Researcher: The site on this phage protein mixes charged glutamates and lysines with greasy isoleucines and phenylalanines. How does an antibody cover the nonpolar parts without stranding the charges beside them?

The target is: MISPIILSSINQNLKEIERNELLETNIESGDYGLALSESDVKDIINSRDNTLKGYGRIELDIKVTKQLIENIYTSQYTNVDNYLEAINDMQEIFYYLKNETDDKICDDEVIEILGEFYEKFSGNMDNVRGEADEFAKKFKFGEV

The starting antibody Fv is: VH: QITLKESGPTLVKPTQTLTLTCTVSGFSLITVNLHWIRQPPGKALEWLGVILFNDEKYYNAAFMSRLTITKDNSKNQVVLTMNNMDPVDTATYYCARTSYASDALSYWGQGTLVTVSS VL: DIQMTQSPSSLSASVGDRVTITCKASQDISDNLAWYQQKPGKAPKLLIYDASYLQTGVPDRFSGSGYGTDFTFTISSLQPEDIATYFCQQDFSYPWTFGQGTKLEIK

Here is the predicted structure of the unmutated complex.
């Protein structure tokens, strides 16, 4: 049984790791002219945590968000004006799909699905959200 | 990391049954449809049939009487069975999957040449 | 069955040329058309889907257009590695059908 003091220390270490991992994406994204500020990273983590809370989910790392960020900054459709918004929207849509498909599709595949939608719709997140909704409906009700 | 691979016999005698297995990796068979297509040497591609993510099946009417497609989602396998083979069925046989955003065939196996002769 | 008629059947062009291939469907297929590249001994590679969308990882010198029955595939500036046979394919209704192909050679 983990004591409350040890659990609190583990949580603080996890948050620091998450922050550092997102800041590390700037190393490669900088080659694309894109970077996340400390404030941006805080907003991304808070948005993710709120989404997880809304679905009753717990995650111990930020691997999914980091992989989504990598797909976003390597895209020709991403620029300084939409980078942060695309990250936050893609996180929300990712967990929406996980929830709507009852976790039957693994994380790596959901990330790949969303990457294809992003490219198809040239980074337009309203269209990506619409396509994700249609995908979930087909998966749930068996329609092609 | 997404792969499809056709396996089975490369030589079949006339009247025999062909069984080909498509083994997939990097995706699940519950998210995409899986198609069988063949290409006779020097000729156009011919669509044989499809098994959908939800196990619905559709066959090209030209082959429908001798064609069966099945799948096992847990084994990542789709199986093509084609009865009463004839030398005109000599072709390279491909399995291919749809993309997530369209019905286009975005990933193909390398294909396997099946020769039908005595 | 929907017939897909492709022209020309073969084409020879120089590096840097603009290449155009056409595909005609025997009935209205809306935008349900794909273009594939196939090199000898290899599986087809998807280039264009839904008539005009570029598949991820495909160079932007490739493009497609059309709606209904008449479709066009274009290579804006031909490269040596583009030697291949190109096929159109309809995915409007089963059975899915392919064009006979256009064999592209470099002069």
């Amino acid at each position: 049984m983990i004591s409350p003091i040890i659990l609190s220390s583990i949580n603080q270490n996890l948050k620091e790791i998450e922050r550092n991992e997102l800041l590390e994406t700037n190393i490669e994204s900088g080659d694309y002219g894109l970077a996340l500020s400390e404030s941006d990273v805080k907003d991304i983590i808070n948005s993710r945590d709120n989404t997880l809370k809304g679905y009753g989910r717990i995650e111990l790392d930020i691997k999914v968000t980091k992989q989504l960020i990598e797909n976003i900054y390597t895209s020709q459709y991403t620029n300084v004006d939409n980078y942060l918004e695309a990250i936050n929207d893609m996180q929300e849509i990712f967990y929406y799909l996980k929830n709507e498909t009852d976790d039957k599709i693994c994380d790596d595949e959901v990330i790949e699905i969303l990457g294809e939608f992003y490219e198809k719709f040239s980074g337009n997140m309203d269209n990506v959200r619409g396509e994700a909704d249609e995908f979930a409906k087909k998966f749930k009700f068996g329609e092609v | 990391q997404i792969t499809l691979k056709e396996s089975g016999p490369t030589l079949v005698k006339p009247t025999q049954t062909l069984t080909l297995t498509c083994t997939v990796s990097g995706f699940s068979l519950i998210t995409v449809n899986l198609h069988w297509i063949r290409q006779p040497p020097g000729k156009a591609l011919e669509w044989l049939g499809v098994i959908l993510f939800n196990d619905e099946k559709y066959y090209n009417a030209a082959f429908m009487s001798r064609l069966t497609i099945t799948k096992d989602n847990s084994k990542n396998q789709v199986v093509l069975t084609m009865n009463n083979m004839d030398p005109v069925d000599t072709a390279t046989y491909y399995c291919a999957r749809t993309s997530y955003a369209s019905d286009a065939l975005s990933y193909w196996g390398q294909g396997t040449l099946v020769t039908v002769s005595s | 069955d929907i017939q897909m008629t492709q022209s020309p059947s073969s084409l020879s062009a120089s590096v840097g040329d603009r290449v155009t291939i056409t595909c005609k469907a025997s009935q209205d297929i809306s935008d349900n058309l794909a273009w594939y590249q196939q090199k000898p001994g290899k599986a087809p590679k998807l280039l264009i889907y839904d008539a005009s969308y570029l598949q991820t990882g495909v160079p932007d010198r490739f493009s497609g257009s059309g709606y209904g029955t008449d479709f066009t595939f274009t290579i804006s500036s031909l490269q040596p590695e583009d030697i291949a046979t190109y096929f159109c394919q309809q995915d409007f209704s089963y059975p899915w059908t392919f064009g006979q192909g256009t064999k592209l050679e470099i002069k």

Modeller: Every structure and outcome here is computed, from predicted complexes assessed at the interface, and none is measured. H: and L: mark the antibody's heavy and light chains, and target residues have no prefix. Numbering is sequential along each chain.

At the start, H:S28, H:T31 and H:Y100 all hydrogen-bond to E109 on a target helix. H:I30 rests against F139, and H:A101 against F117 and K120.

Researcher: The first trial is H:T31Y, in CDR-H1. Besides bonding to E109, the threonine nestles against I105 and F135. Where does the variant stand relative to the start?

Modeller: Far behind in predicted binding, so the start remains the incumbent, our best design so far. No reliable pose emerges. Tyrosine keeps a hydroxyl, but its ring is probably too bulky to place it where threonine does.

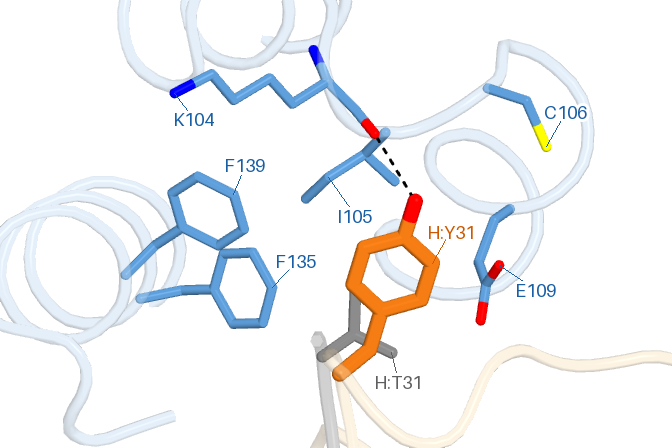
H:T31Y is shown with the old side chain gray, the new one orange, and target residues, including I105, E109 and F135, blue. In every panel, a dashed line is a polar contact in that particular model; a bond that most other predictions lack is treated as absent in the text.

Researcher: H:N54H replaces a CDR-H2 asparagine that only grazes G142. Is the prediction better, worse or a tie?

Modeller: A tie, so the incumbent stays. Histidine lies against G142 and hydrogen-bonds to its backbone. That bond may merely repay the cost of displacing water.

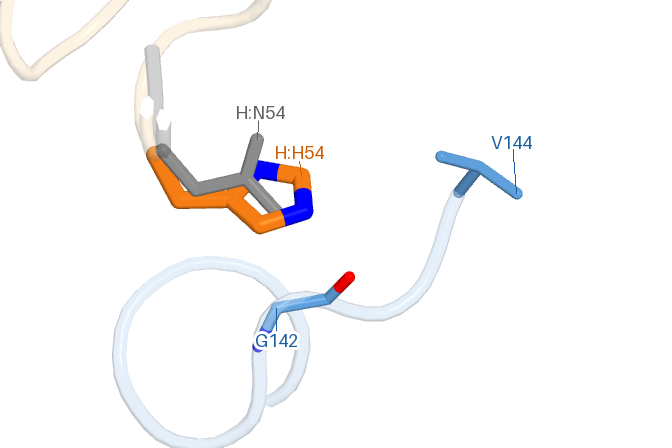
H:N54H is shown with target G142 and V144.

Researcher: In H:F53M+H:D103P, the CDR-H2 phenylalanine starts against G142 and E143, while the CDR-H3 aspartate has no consistent target contact. Is this variant predicted to bind worse?

Modeller: Yes, far worse, and it is set aside. The complex has no dependable arrangement. Proline could distort CDR-H3, but this trial alone cannot separate the two replacements.

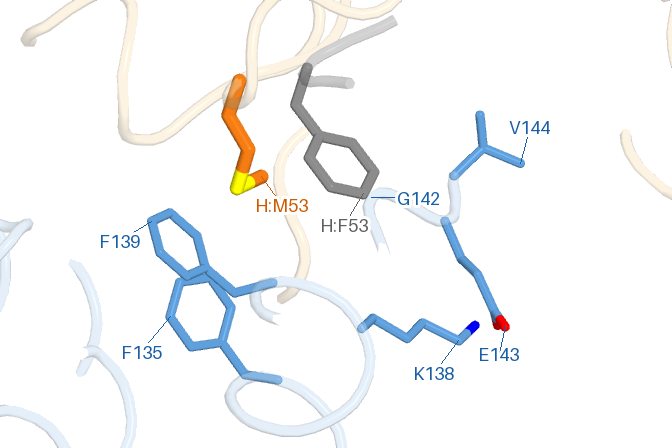
H:F53M is shown with target residues including F135, F139, G142 and E143.

Researcher: Assume H:F27K is introduced in CDR-H1, where the phenylalanine just brushes E109. Is binding predicted to drop?

Modeller: Yes, steeply, so phenylalanine stays. Lysine near a glutamate sounds attractive, yet no trustworthy pose results. The ring may support the loop that presents H:S28 and H:T31.

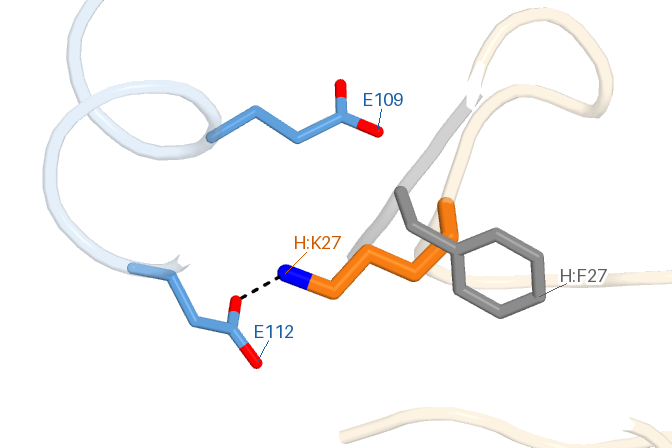
H:F27K is shown with target E109 and E112.

Researcher: H:L34M changes a CDR-H1 leucine with no lasting target contact. Where does it stand against the incumbent?

Modeller: About level in the predictions, and it is not kept. Methionine doesn't engage the target either, and presumably fills a similar space within the antibody.

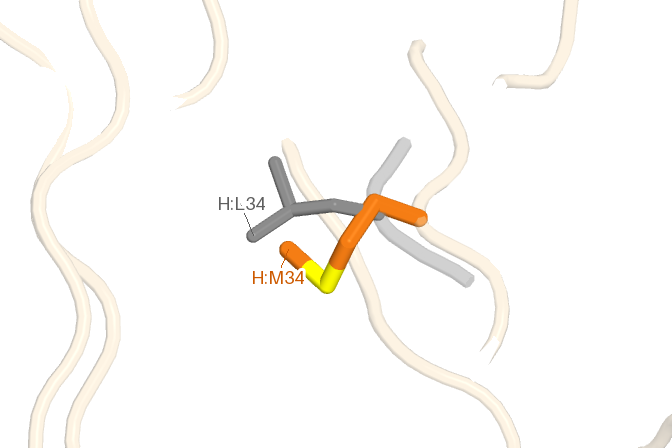
H:L34M is shown with no target residue near enough to draw.

Researcher: H:T31E returns to the threonine that meets I105, E109 and F135. Better, worse or tie?

Modeller: Predicted much worse, so threonine stays. There is no credible pose to inspect, but glutamate would bring negative charge beside E109 and nonpolar side chains. Together with the tyrosine result, this suggests a snug spot suited to a small, neutral hydrogen-bond donor.

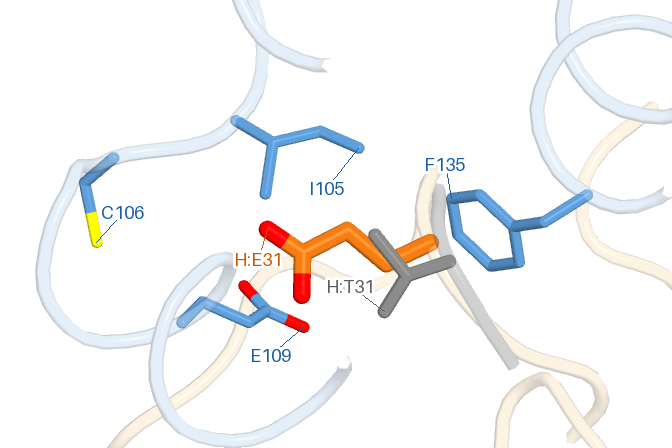
H:T31E is laid onto the incumbent's pose, with target I105, C106, E109 and F135.

Researcher: H:Y100N replaces the CDR-H3 tyrosine lying along E109, E112, I113 and E116. It hydrogen-bonds to E109 and, through its backbone, to E116. Is modelled binding worse?

Modeller: Yes, by a wide margin, and the incumbent holds. The variant cannot be placed with confidence. Asparagine is probably too short to cover that stretch of helix and still reach E109.

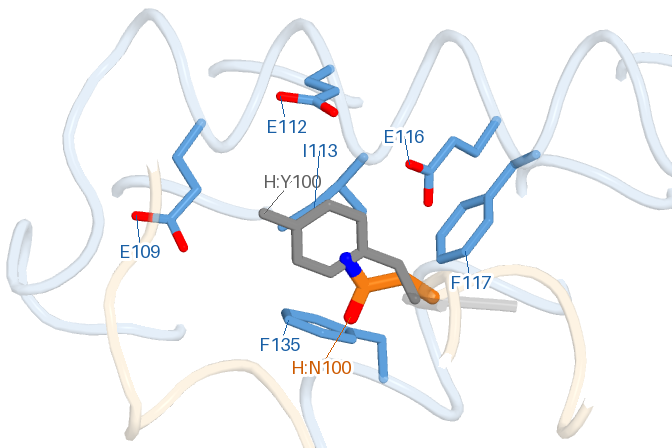
H:Y100N is shown with target residues including E109, E112, I113 and E116.

Researcher: Suppose H:F27H replaces that phenylalanine at the fringe of E109. Is binding expected to fall?

Modeller: Yes, sharply, again without a reliable pose, and it is dropped. Neither lysine nor a smaller polar ring substitutes, which suggests that the loop needs a large hydrophobic residue here.

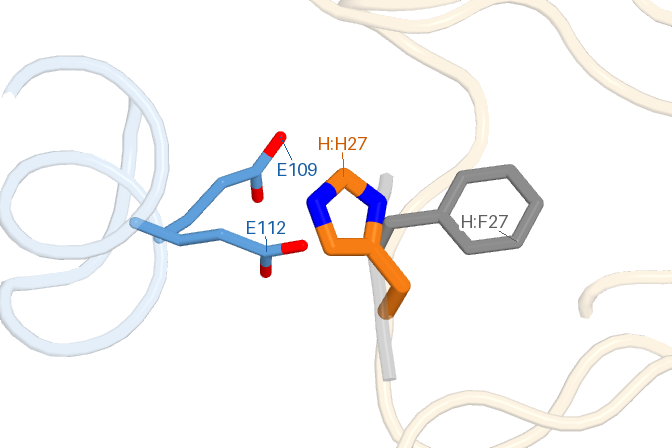
H:F27H is shown with target E109 and E112.

Researcher: L:Y53F removes the hydroxyl from a CDR-L2 tyrosine that leans on K120. Where does that rank?

Modeller: Roughly level with the incumbent in computed binding, so tyrosine remains. Phenylalanine loses steady contact with the target, implying that this particular contact contributes little.

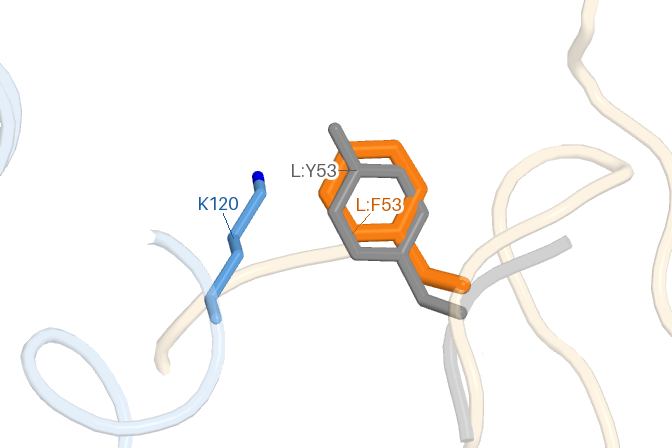
L:Y53F is shown with target K120.

Researcher: Take H:F53M alone, replacing the ring that sits against G142 and E143. Better, worse or tie?

Modeller: Predicted better, and it becomes the incumbent. Methionine settles against F135 and F139, where a flexible nonpolar chain plausibly finds a better match. Meanwhile E143 gains a hydrogen bond from H:N33 and contact with H:L52, although the like charge of H:D103 is now nearby. This also points to H:D103P, alone or in combination, as the problem in the earlier pair.

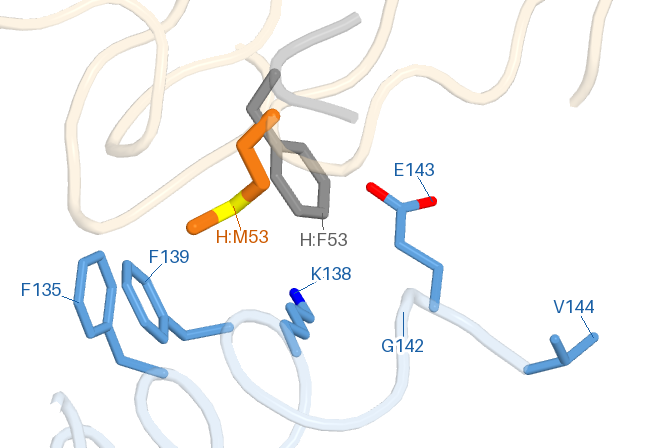
H:F53M is shown with target residues including F135, K138, F139 and E143.

Researcher: On that incumbent, H:E56Y+H:Y100N changes a CDR-H2 glutamate with no regular target contact, plus the tyrosine spanning E109 to E116. Is predicted binding worse?

Modeller: Yes, far worse, with no convincing pose, and neither is kept. H:Y100N is similarly damaging on its own, so it likely suffices to explain this. The effect of H:E56Y remains unknown.

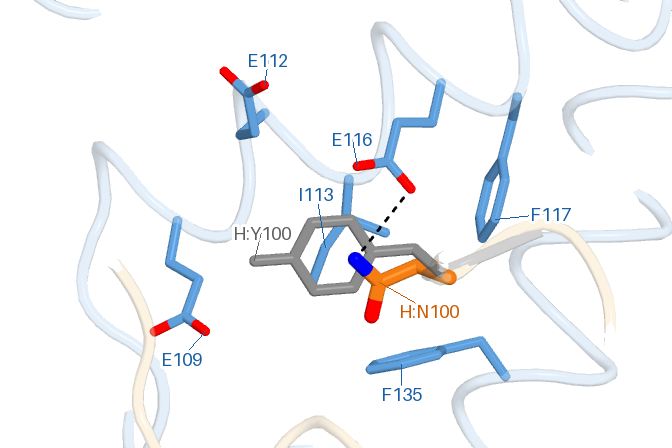
H:Y100N is shown with target residues including E109, I113, E116 and F117.

Researcher: Assume H:L52R is introduced in CDR-H2, where leucine now touches E143. Is binding predicted to drop?

Modeller: No, it is predicted to rise, and the replacement joins H:F53M in the incumbent. Arginine keeps the contact with E143 and adds a salt bridge, while H:M53 gains contact with K138. The positive charge probably suits a glutamate that also has H:D103 close by.

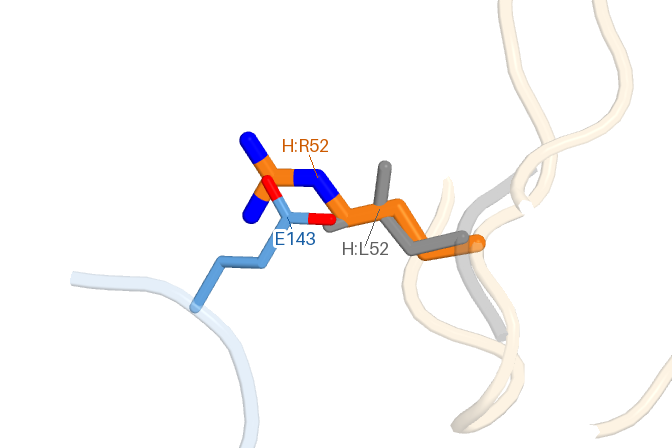
H:L52R is shown with target E143.

Researcher: H:E56D shortens a glutamate that now skims E143. Where does it stand?

Modeller: About level in the predictions, so the incumbent is unchanged. Aspartate makes no persistent target contact, and H:M53 loses touch with F135. Neither contact appears decisive.

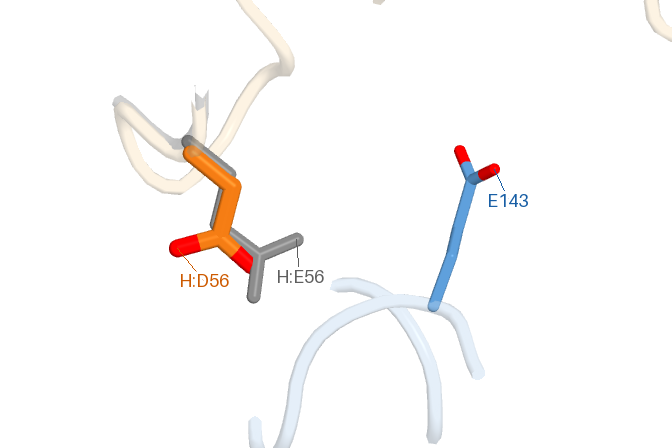
H:E56D is shown with target E143.

Researcher: L:T56I replaces a CDR-L2 threonine that scarcely reaches E119. Better, worse or tie?

Modeller: A predicted tie, and it is not carried forward. Isoleucine rests against E116 and E119, but this extra contact brings no evident benefit, perhaps because it offers their charges no partner.

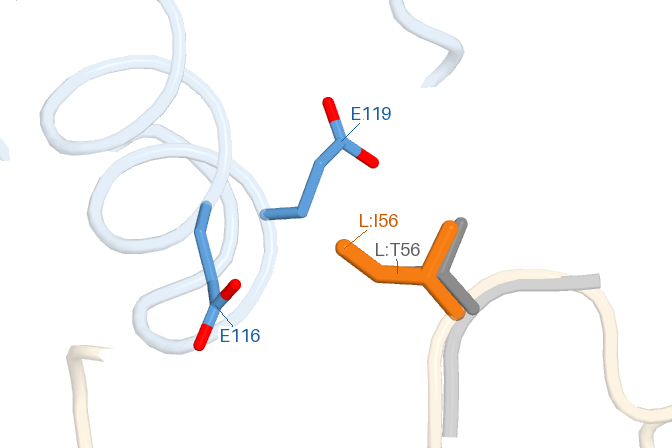
L:T56I is shown with target E116 and E119.

Researcher: In H:L34V+H:S99L, the CDR-H1 leucine has no stable target contact, and the CDR-H3 serine hydrogen-bonds to E116. Is the variant expected to bind worse?

Modeller: No, it is predicted to bind better, and both replacements enter the incumbent. H:L99 lies against E116 without the hydrogen bond, and H:V34 still doesn't engage the target. H:A101 gains contact with E131 and stops packing against K120, while H:M53 loses F135. The loops may seat more favorably, but the contacts don't clearly explain the gain, and neither replacement can take the credit alone.

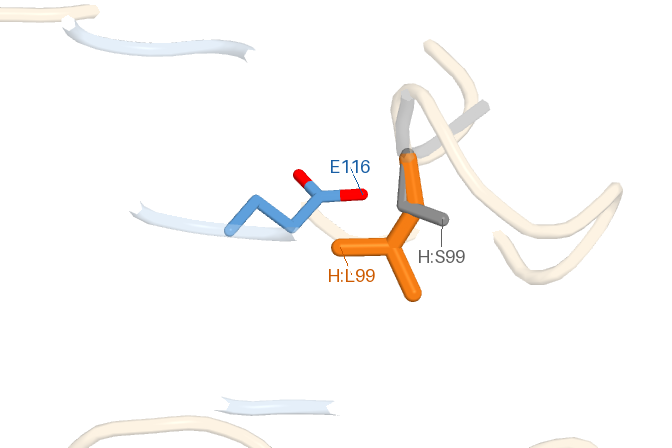
H:S99L is shown with target E116.

Researcher: Which design is best overall?

Modeller: The one carrying H:L34V+H:L52R+H:F53M+H:S99L. It ranks far above the start in predicted binding, with a confidently modelled interface.

Its sequence is: VH: QITLKESGPTLVKPTQTLTLTCTVSGFSLITVNVHWIRQPPGKALEWLGVIRMNDEKYYNAAFMSRLTITKDNSKNQVVLTMNNMDPVDTATYYCARTLYASDALSYWGQGTLVTVSS VL: DIQMTQSPSSLSASVGDRVTITCKASQDISDNLAWYQQKPGKAPKLLIYDASYLQTGVPDRFSGSGYGTDFTFTISSLQPEDIATYFCQQDFSYPWTFGQGTKLEIK

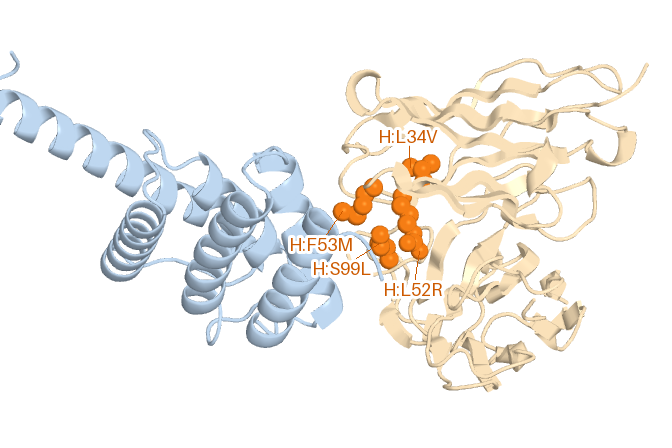
The whole final complex is shown with the target pale blue, the binder pale orange, and side chains that differ from the start as orange spheres.

Researcher: What does this target want from a binder?

Modeller: The predictions favor neutral hydrogen-bond donors around E109: serine at H:28, compact threonine at H:31, and tyrosine at H:100, whose ring also covers the helix around I113. They favor flexible, nonpolar methionine at H:53 against K138 and F139, and positive arginine at H:52 to pair with E143 alongside H:N33. Leucine at H:99 and valine at H:34 are favored as a pair. L:Y49, L:Y53 and a salt bridge from L:D50 surround K120, though the L:Y53 hydroxyl seems dispensable.

They argue against bulk or negative charge at H:31, a short polar residue at H:100, and probably proline at H:103. They also disfavor polar replacements for H:F27, even though it hardly meets the target. Extra contact alone, as at H:54 or L:56, brings no predicted gain.